Interviewer: The target is a NIPSNAP protein from Micromonosporaceae, possibly one domain of it, and the binder is a 75-residue minibinder.
Target sequence: MIAEFRTYRCAAADLDRLAARLHAAAVPVLTDLGAEVLGPWNRIRPEGGELRYVVHWRDAAHQEQGWLEFARDRRWIEARRSPIAITIDRDVWSV
Starting binder sequence: MFFKLKSKNKKDIELFEKFQDTIFDMMDNLFTLSDEEFMEKKNLAKSLIKKVAPEFEAEVDKALDFLIKVRKKNQ

Backbone model:
């Protein structure tokens, strides 16, 4: 089992839209791919918006294939037509 | 789950922000907190969410239990 901690950073003005996009599009796609999503949690910092969530994968193969399939899912492709500038940090741990 | 506070009360907003900061602190220090410090933050997070958004208690408990599992496996 793998826990993938993902931190997104964006402009503070974009944080609510980013959170809504993840909830409405990303979480359903990840769930359909057999992952479990925990969170998201978000806050405003002096340097901008910060959003974090955890993805629970069966193993590394599931994680790798899951992100490949996620990237081409029509729900996510449609959500990204309204772009948000983000940076992503990730940490992966055994569970 | 989308953790969005329904209340517009200033005190509830402040407590919800403290809840979110507590969760971020636990994740940032997942392996560097002592067992005592980690449990104190866990109990604080549970107390805060119960006060301001008890509808989220089950999802918060699930997330906190998951953080315990990750911490325990990787210590």
């Amino acid at each position: 089992m793998i826990a993938e901690f993902r931190t997104y950073r964006c402009a503070a003005a974009d944080l609510d839209r980013l959170a809504a996009r993840l909830h409405a599009a990303a979480v359903p796609v990840l769930t359909d791919l057999g992952a479990e999503v925990l969170g998201p949690w978000n806050r405003i910092r002096p340097e901008g918006g910060e959003l974090r969530y955890v993805v629970h994968w069966r193993d590394a193969a599931h994680q790798e294939q899951g992100w490949l399939e996620f990237a081409r899912d029509r729900r996510w492709i449609e959500a990204r037509r309204s772009p948000i500038a983000i940076t992503i940090d990730r940490d992966v741990w055994s569970v | 789950m989308f953790f969005k506070l329904k209340s517009k009360n200033k005190k509830d907003i402040e407590l919800f922000e403290k809840f979110q900061d507590t969760i971020f602190d636990m994740m940032d220090n997942l392996f560097t907190l002592s067992d005592e410090e980690f449990m104190e933050k866990k109990n604080l997070a549970k107390s805060l969410i119960k006060k301001v958004a008890p509808e989220f208690e089950a999802e918060v408990d699930k997330a906190l239990d998951f953080l315990i599992k990750v911490r325990k496996k990787n210590q």
What kind of surface does the binder meet?

Designer: Mostly strands. The target's Ala3, Phe5, Leu38, Trp41, Val54 and Trp93 give it a greasy, aromatic character, and charged residues sit among them: Glu36, Arg43, Glu50 and Arg52. Loop residues Gly39, Pro40 and Val95 lie at the edges, and His23 comes from a helix. The binder covers this with its first and third helices, plus a loop at its start. Binder Phe19, Ile23, Phe24 and Ala63 gather around target Trp41, while binder Asp21 and Asp28 form salt bridges with target Arg43 and Arg52. The structures and the verdicts on binding here are all computed from models; none of them is a laboratory measurement.

Interviewer: Start with Phe19Ala, in the binder's first helix. What happens when that ring goes?

Designer: It is expected to be a weaker binder, so the starting design remains the best design so far. Phe19 rests against target Trp41, and Ala19 has no steady contact with the target. Binder Phe24 gains a backbone hydrogen bond to target Arg52, but that doesn't rescue the prediction. The likely reason is the loss of a large hydrophobic side chain beside an aromatic one.

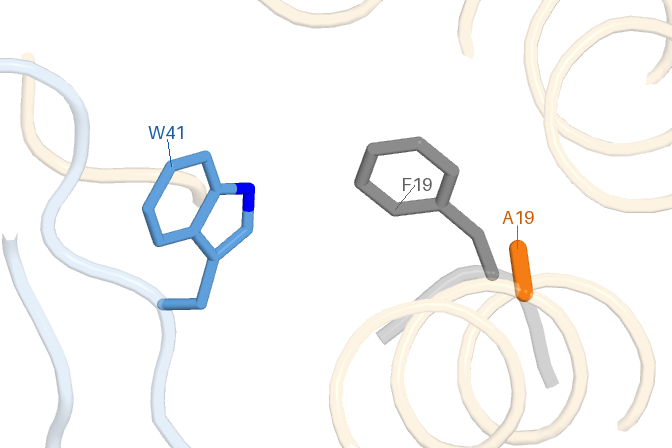
Binder mutation Phe19Ala, with the old side chain in gray, the new one in orange and target Trp41 in blue. Dashes in these pictures mark polar contacts in a single prediction; a bond that most other predictions lack is treated as absent in the text.

Interviewer: Next is Phe3Met, in the loop at the binder's start. Does the aromatic ring matter there?

Designer: The calculation sees essentially no difference, and the starting design stays in place. Phe3 sits against target Gly39; Met3 gives that up and only grazes target Trp41. Both side chains are hydrophobic, which may be why the exchange is neutral.

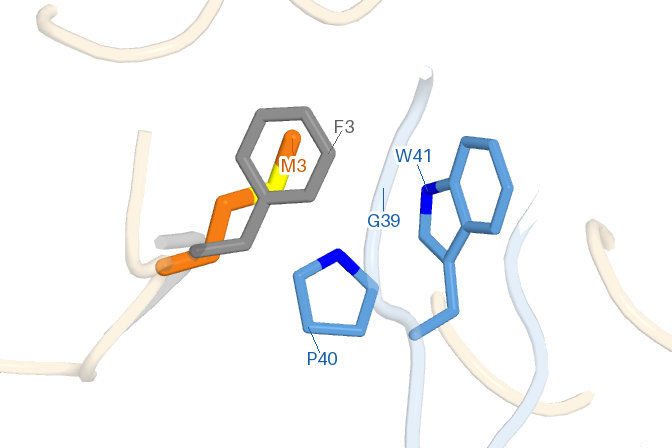
Binder mutation Phe3Met, shown with target residues Gly39, Pro40 and Trp41.

Interviewer: Now a pair: Gln20Gly in the first helix and Asn74Tyr near the end of the third. How does that candidate do?

Designer: It ranks far lower and is not carried forward. Gln20 has only a light touch on target Trp41 and Asn42, and Gly20 has no steady contact. Tyr74 keeps what Asn74 has: contact with target Trp93 and a hydrogen bond to the backbone of target Ser94. Elsewhere, binder Val70 loses target Phe5. Glycine also tends to loosen a helix, which may contribute, but the two mutations can't be separated.

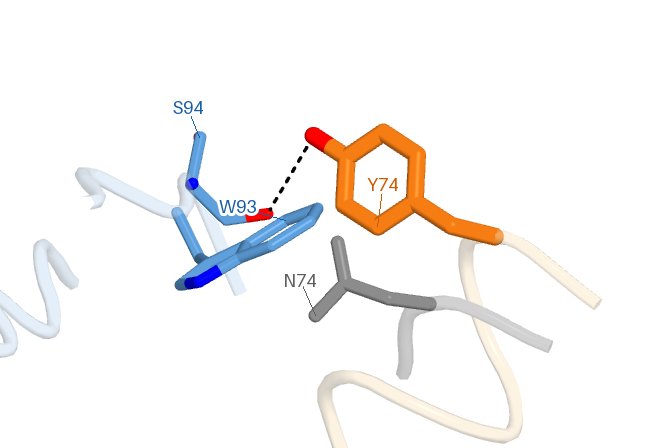
Binder mutation Asn74Tyr, shown with target residues Trp93 and Ser94.

Interviewer: Back to the starting loop, with Phe2Glu and Phe3Tyr together. One brings a charge, the other a hydroxyl.

Designer: This candidate is expected to enhance affinity, and it becomes the best design so far. Phe2 touches target Ala19 and His23; Glu2 keeps only His23. Tyr3 holds on to target Gly39 and adds Trp41. Binder Phe24 also gains a backbone hydrogen bond to target Arg52, and binder Val70 reaches target Val95. An acidic side chain near a histidine and a polar-edged aromatic near a tryptophan are both plausible fits, though the pair doesn't show which mutation matters more.

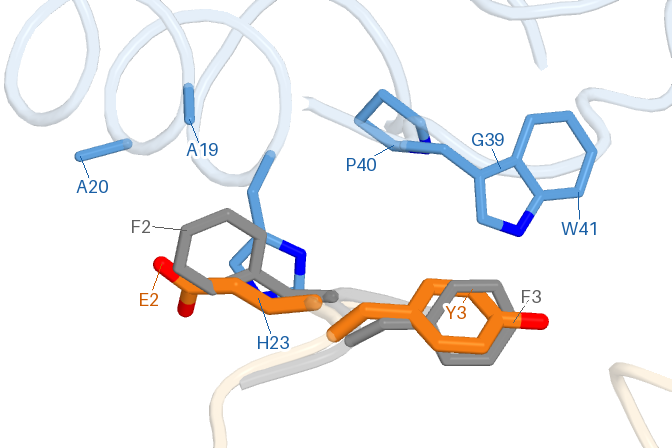
Binder mutations Phe2Glu and Phe3Tyr, shown with target residues Ala19, Ala20, His23, Gly39, Pro40 and Trp41.

Interviewer: With Glu2 and Tyr3 in place, take the end of the third helix: Lys73Met and Asn74His.

Designer: The calculation disfavors the pair, so the Glu2 and Tyr3 design is kept. Lys73 lies against target Ser94 and Val95, and Met73 keeps only Val95. His74 retains the contact with target Trp93 and the hydrogen bond to the backbone of Ser94, and it also rests on Ser94. Binder Phe66 loses target Val95. The local contacts change little, so they don't clearly explain the drop or say which mutation causes it.

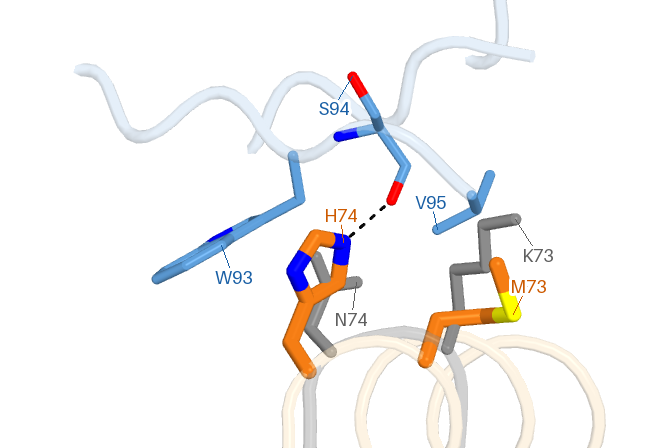
Binder mutations Lys73Met and Asn74His, shown with target residues Trp93, Ser94 and Val95.

Interviewer: What about two lysines, Glu2Lys in the loop and Ile23Lys in the first helix?

Designer: Together they are expected to hurt badly, and the best design so far is unchanged. Lys2 still touches target His23, and Lys23 still touches target Trp41. The visible losses are nearby: binder Phe19 comes away from Trp41, and binder Met27 from target Phe5. Placing a charged lysine where a greasy isoleucine faces an aromatic surface is a likely problem, but the charge reversal at position 2 may share the blame.

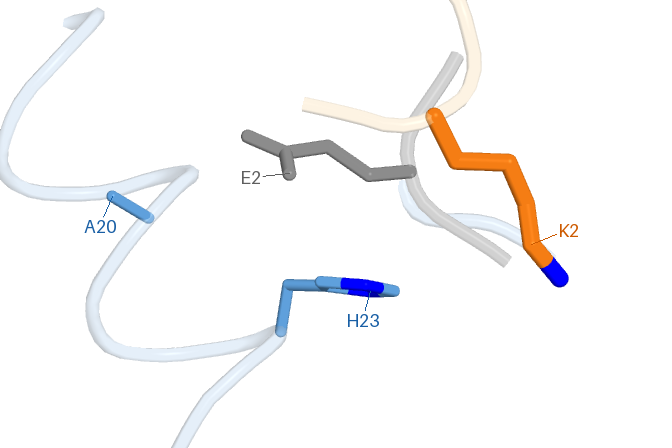
Binder mutation Glu2Lys, shown with target residues Ala20 and His23.

Interviewer: Then a gentler mutation at that helix position, Ile23Leu.

Designer: It comes out level with the best design so far, which therefore stays. Leu23 keeps the contact with target Trp41. Binder Phe19 again loses Trp41 and binder Met27 again loses Phe5, so those losses alone need not carry a penalty. Leucine and isoleucine are similar in size and greasiness, which fits the neutral result.

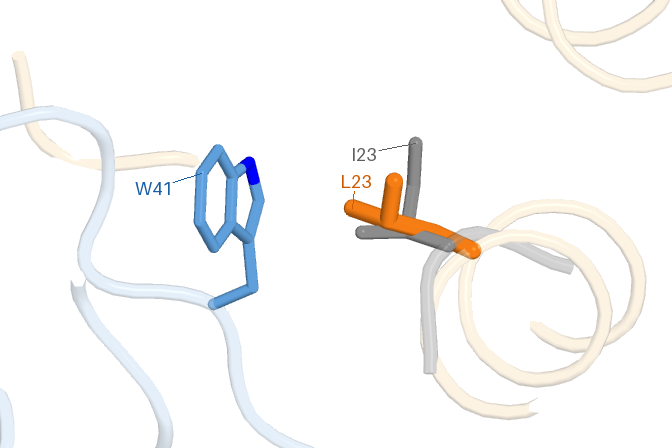
Binder mutation Ile23Leu, shown with target Trp41.

Interviewer: The next candidate joins Tyr3Phe, in the loop, with Phe56Asn, in the third helix. Phe56 has no steady contact with the target. Does it matter?

Designer: The pair ranks far lower, and the best design so far holds. Phe3 keeps the contacts Tyr3 makes with target Gly39 and Trp41, and neither Phe56 nor Asn56 has a steady contact with the target. The interface therefore doesn't explain the fall. Replacing a large hydrophobic residue with a polar one might unsettle the binder itself, but that is a guess, and the lost tyrosine hydroxyl is mixed in with it.

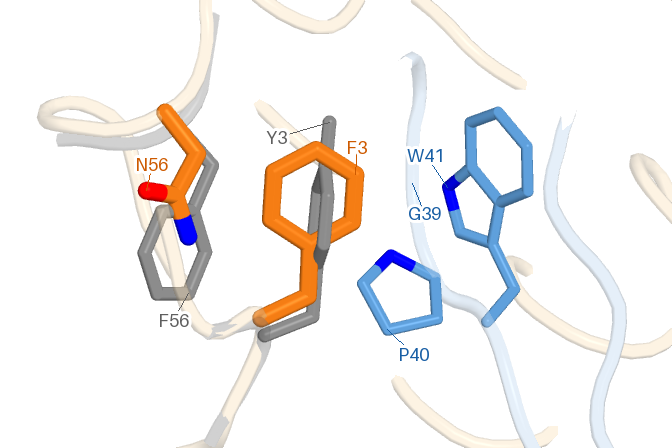
Binder mutations Tyr3Phe and Phe56Asn, shown with target residues Gly39, Pro40 and Trp41.

Interviewer: Lys73Ser comes alone, near the end of the third helix. Is the long charged side chain needed?

Designer: Apparently not: the prediction barely moves, and Lys73 is retained. Lys73 touches target Ser94 and Val95, while Ser73 touches only Val95. With no charged partner for Lys73 among its contacts, little may be lost when the charge goes.

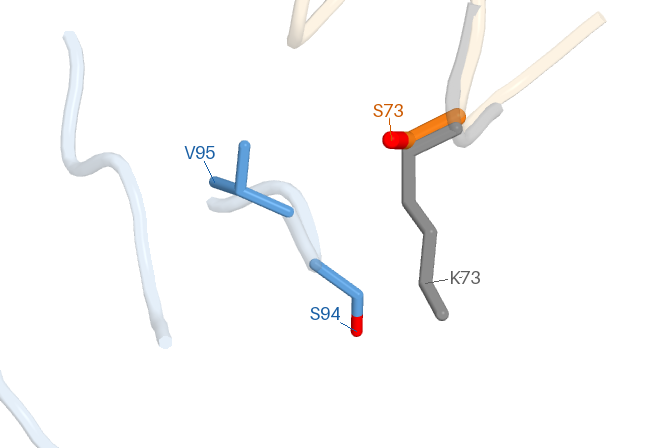
Binder mutation Lys73Ser, shown with target residues Ser94 and Val95.

Interviewer: Phe66Arg is more drastic. Phe66 sits in the third helix, over a greasy part of the target. What does arginine do there?

Designer: It ranks about equal to the best design so far, so Phe66 stays. Phe66 covers target Ala3, Leu38, Val54, His56 and Val95. Arg66 keeps Leu38 and His56 and forms a salt bridge with target Glu36, but binder Lys62 loses its own salt bridge with that same glutamate. A new charge pairing may offset the lost hydrophobic cover.

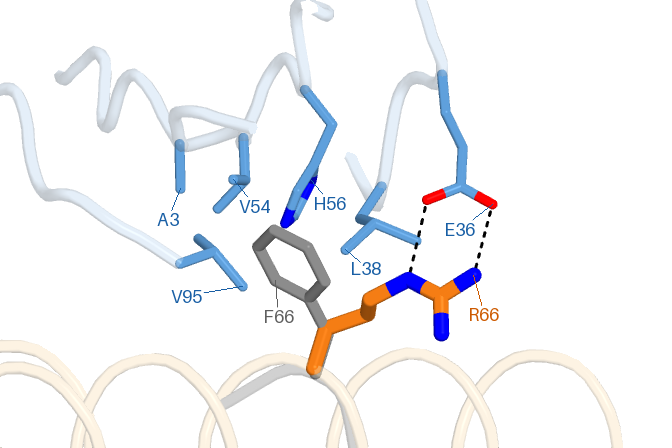
Binder mutation Phe66Arg, shown with target residues Ala3, Glu36, Leu38, Val54, His56 and Val95.

Interviewer: Back in the loop, Tyr3Trp offers a larger aromatic.

Designer: It is expected to be a weaker binder, and Tyr3 is kept. Trp3 holds target Gly39 and Trp41 and adds Pro40. Meanwhile, binder Phe19 loses Trp41 and binder Val70 loses Val95. More contact at position 3 doesn't mean a better prediction; the bulkier ring may disturb its surroundings.

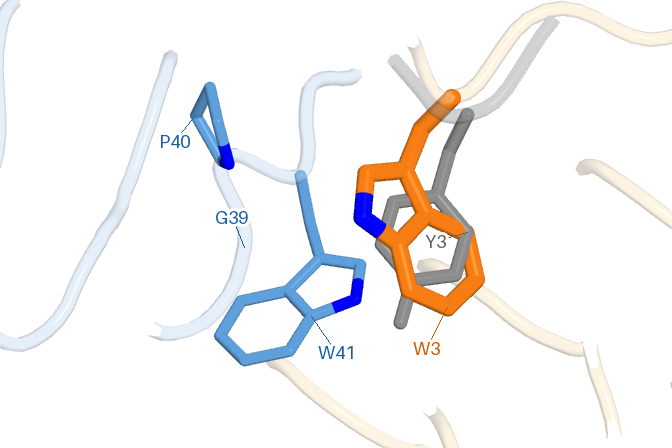
Binder mutation Tyr3Trp, shown with target residues Gly39, Pro40 and Trp41.

Interviewer: Now Ala63Gln and Lys73Arg, both in the third helix. Position 63 faces target Trp41.

Designer: The calculation strongly disfavors this candidate, and the best design so far is untouched. Gln63 stays against target Trp41 and adds a hydrogen bond to it. Arg73 keeps the Ser94 and Val95 contacts of Lys73. However, binder Met27 loses both Phe5 and Trp41. A longer, polar side chain at 63 may crowd a spot that suits small alanine, although the pair leaves that unproven.

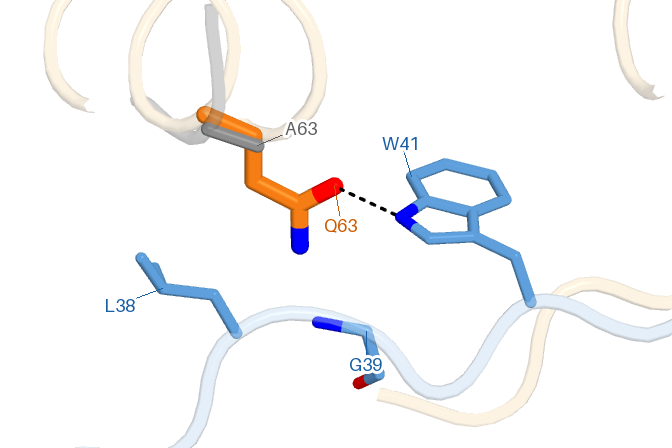
Binder mutation Ala63Gln, shown with target residues Leu38, Gly39 and Trp41.

Interviewer: Phe24Ser removes a ring from the middle of the first helix. What follows?

Designer: It is expected to reduce affinity, so Phe24 remains. Phe24 spreads across target Trp41, Asn42, Arg43, Glu50 and Arg52. Ser24 keeps contact with Arg43 and the backbone hydrogen bond to Arg52. Binder Asp25 gains a salt bridge with Arg43, yet the prediction still falls. Serine is probably too small and polar to replace the phenylalanine's broad hydrophobic cover.

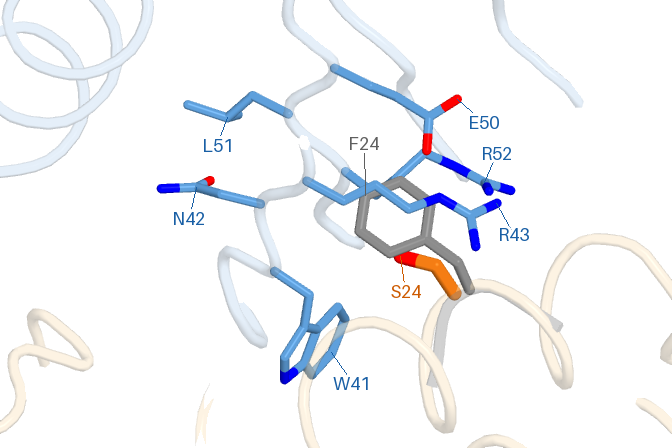
Binder mutation Phe24Ser, shown with target residues Trp41, Asn42, Arg43, Glu50, Leu51 and Arg52.

Interviewer: Gln20Asn, also in the first helix, shortens an amide side chain. Does so small a mutation register?

Designer: It does: the candidate ranks higher and becomes the best design so far, now with Glu2, Tyr3 and Asn20. In the previous best, Gln20 hydrogen-bonds to the backbone of target Asn42. Asn20 keeps that bond and also rests against Asn42, while binder Val70 loses Val95. The shorter amide may simply fit more closely.

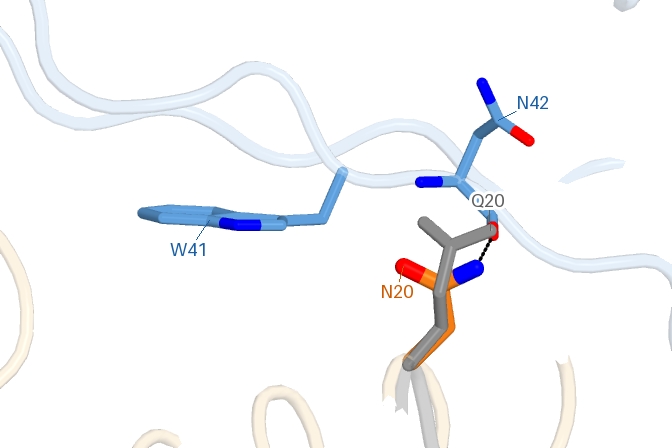
Binder mutation Gln20Asn, shown with target residues Trp41 and Asn42.

Interviewer: From that design, consider Tyr3Glu in the loop with Phe24Val in the first helix.

Designer: The pair is expected to hurt, and the Asn20 design stands. Glu3 leaves target Gly39 and Trp41 for Ala20. Val24 keeps Arg43 and Arg52, but the rest of Phe24's contacts go, along with its backbone hydrogen bond to Arg52. Binder Glu2 also loses His23. Less aromatic cover is a reasonable explanation, with the share of each mutation unknown.

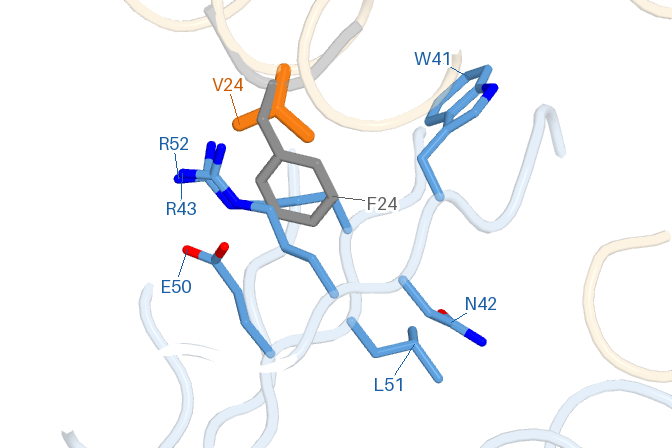
Binder mutation Phe24Val, shown with target residues Trp41, Asn42, Arg43, Glu50, Leu51 and Arg52.

Interviewer: Phe19Tyr keeps a ring against target Trp41 and adds a hydroxyl. Is that useful?

Designer: It makes no real difference to the ranking, so Phe19 is kept. Tyr19 still lies against Trp41 and adds a hydrogen bond to it. Binder Tyr3 shifts its contact from Trp41 to Pro40. The preserved aromatic ring probably matters more than the added hydroxyl.

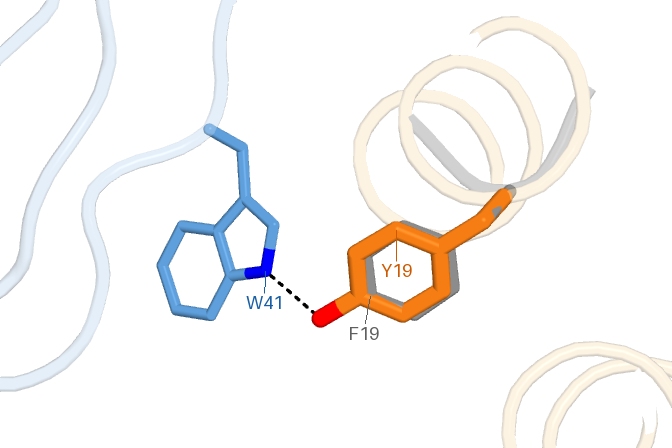
Binder mutation Phe19Tyr, shown with target Trp41.

Interviewer: Next, Glu2Asn in the loop and Asn20Asp in the first helix. One removes a negative charge and the other introduces one.

Designer: This candidate ranks lower, and Glu2 and Asn20 remain. Asn2 still touches target His23. Asp20 loses the hydrogen bond to the backbone of target Asn42 and has only faint contact with Trp41, Asn42 and Arg43. Losing the neutral amide's bond is a plausible cause, but the mutation at position 2 comes with it.

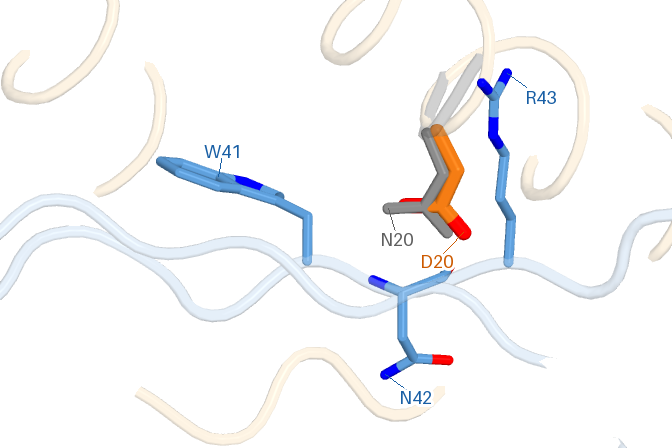
Binder mutation Asn20Asp, shown with target residues Trp41, Asn42 and Arg43.

Interviewer: And Met27Tyr in the first helix with Leu67Ile in the third, both near target Phe5?

Designer: They are expected to make a weaker binder, and the best design so far is not replaced. Tyr27 keeps Phe5 and Arg52, loses Trp41, and gains contacts and hydrogen bonds with target Asp91 and Trp93. Ile67 keeps Phe5. Nearby, binder Leu30 loses Phe5, and binder Phe66 loses Ala3 and Val54. The new polar contacts may not repay the lost hydrophobic ones, and the pair doesn't isolate either mutation.

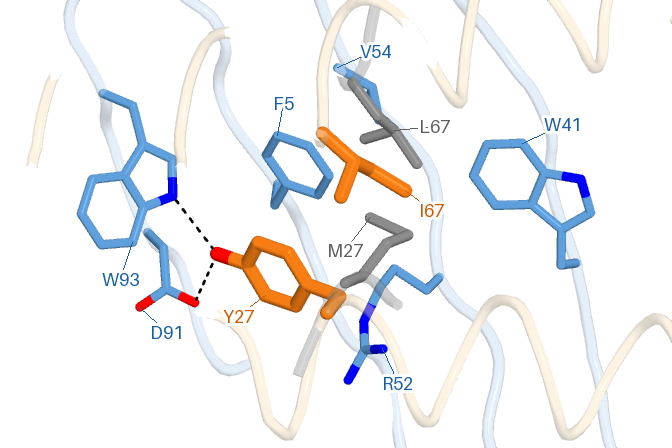
Binder mutations Met27Tyr and Leu67Ile, shown with target residues Phe5, Trp41, Arg52, Val54, Asp91 and Trp93.

Interviewer: Which design finishes on top, and how does it compare with the start?

Designer: The one carrying Phe2Glu, Phe3Tyr and Gln20Asn. It is predicted to be a much stronger binder than the starting design, though whether it binds in reality is unknown.
Final binder sequence: MEYKLKSKNKKDIELFEKFNDTIFDMMDNLFTLSDEEFMEKKNLAKSLIKKVAPEFEAEVDKALDFLIKVRKKNQ

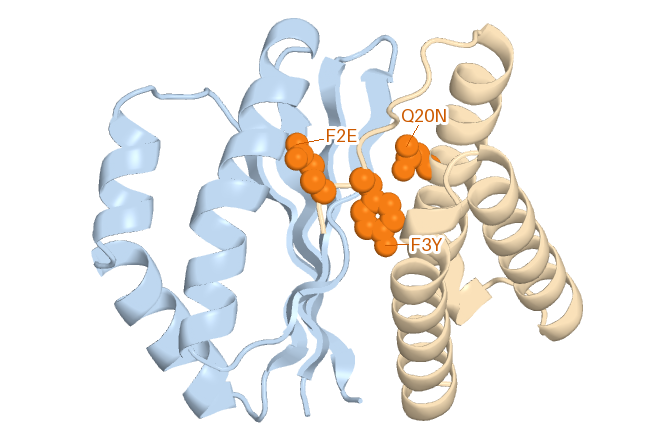
The whole final complex, with the target in pale blue, the binder in pale orange and the side chains that differ from the start as orange spheres.

Interviewer: What, then, does this target want from a binder?

Designer: The predictions favor a hydrophobic core around target Trp41 and Phe5, with well-placed polar groups at its edge. At binder position 19, keep an aromatic: phenylalanine and tyrosine rank alike, and alanine ranks lower. At 24, phenylalanine's broad cover is favored; serine is worse alone, and valine is worse in a pair. Position 23 accepts isoleucine or leucine, while lysine is suspect, having been tried only alongside another mutation.

At position 20, a short neutral amide that can bond to the backbone of target Asn42 is favored. Asparagine beats glutamine, while aspartate and glycine appear only in losing pairs. At position 3, tyrosine belongs to an improving pair and tryptophan alone ranks lower, so extra bulk is best avoided. Glutamate at 2 shares in that same improvement, and its own part is unresolved.

Small alanine at 63 and methionine at 27 look worth keeping, though their replacements were tested only in pairs. Positions 66 and 73 are more forgiving: arginine at 66 and serine at 73 each leave the prediction about level. Binder Asp21 and Asp28 pair sensibly with target Arg43 and Arg52, but neither was mutated, so their importance is untested. Above all, the predictions advise against judging a mutation by added contacts alone: Tyr3Trp gains one at its own position and still ranks lower.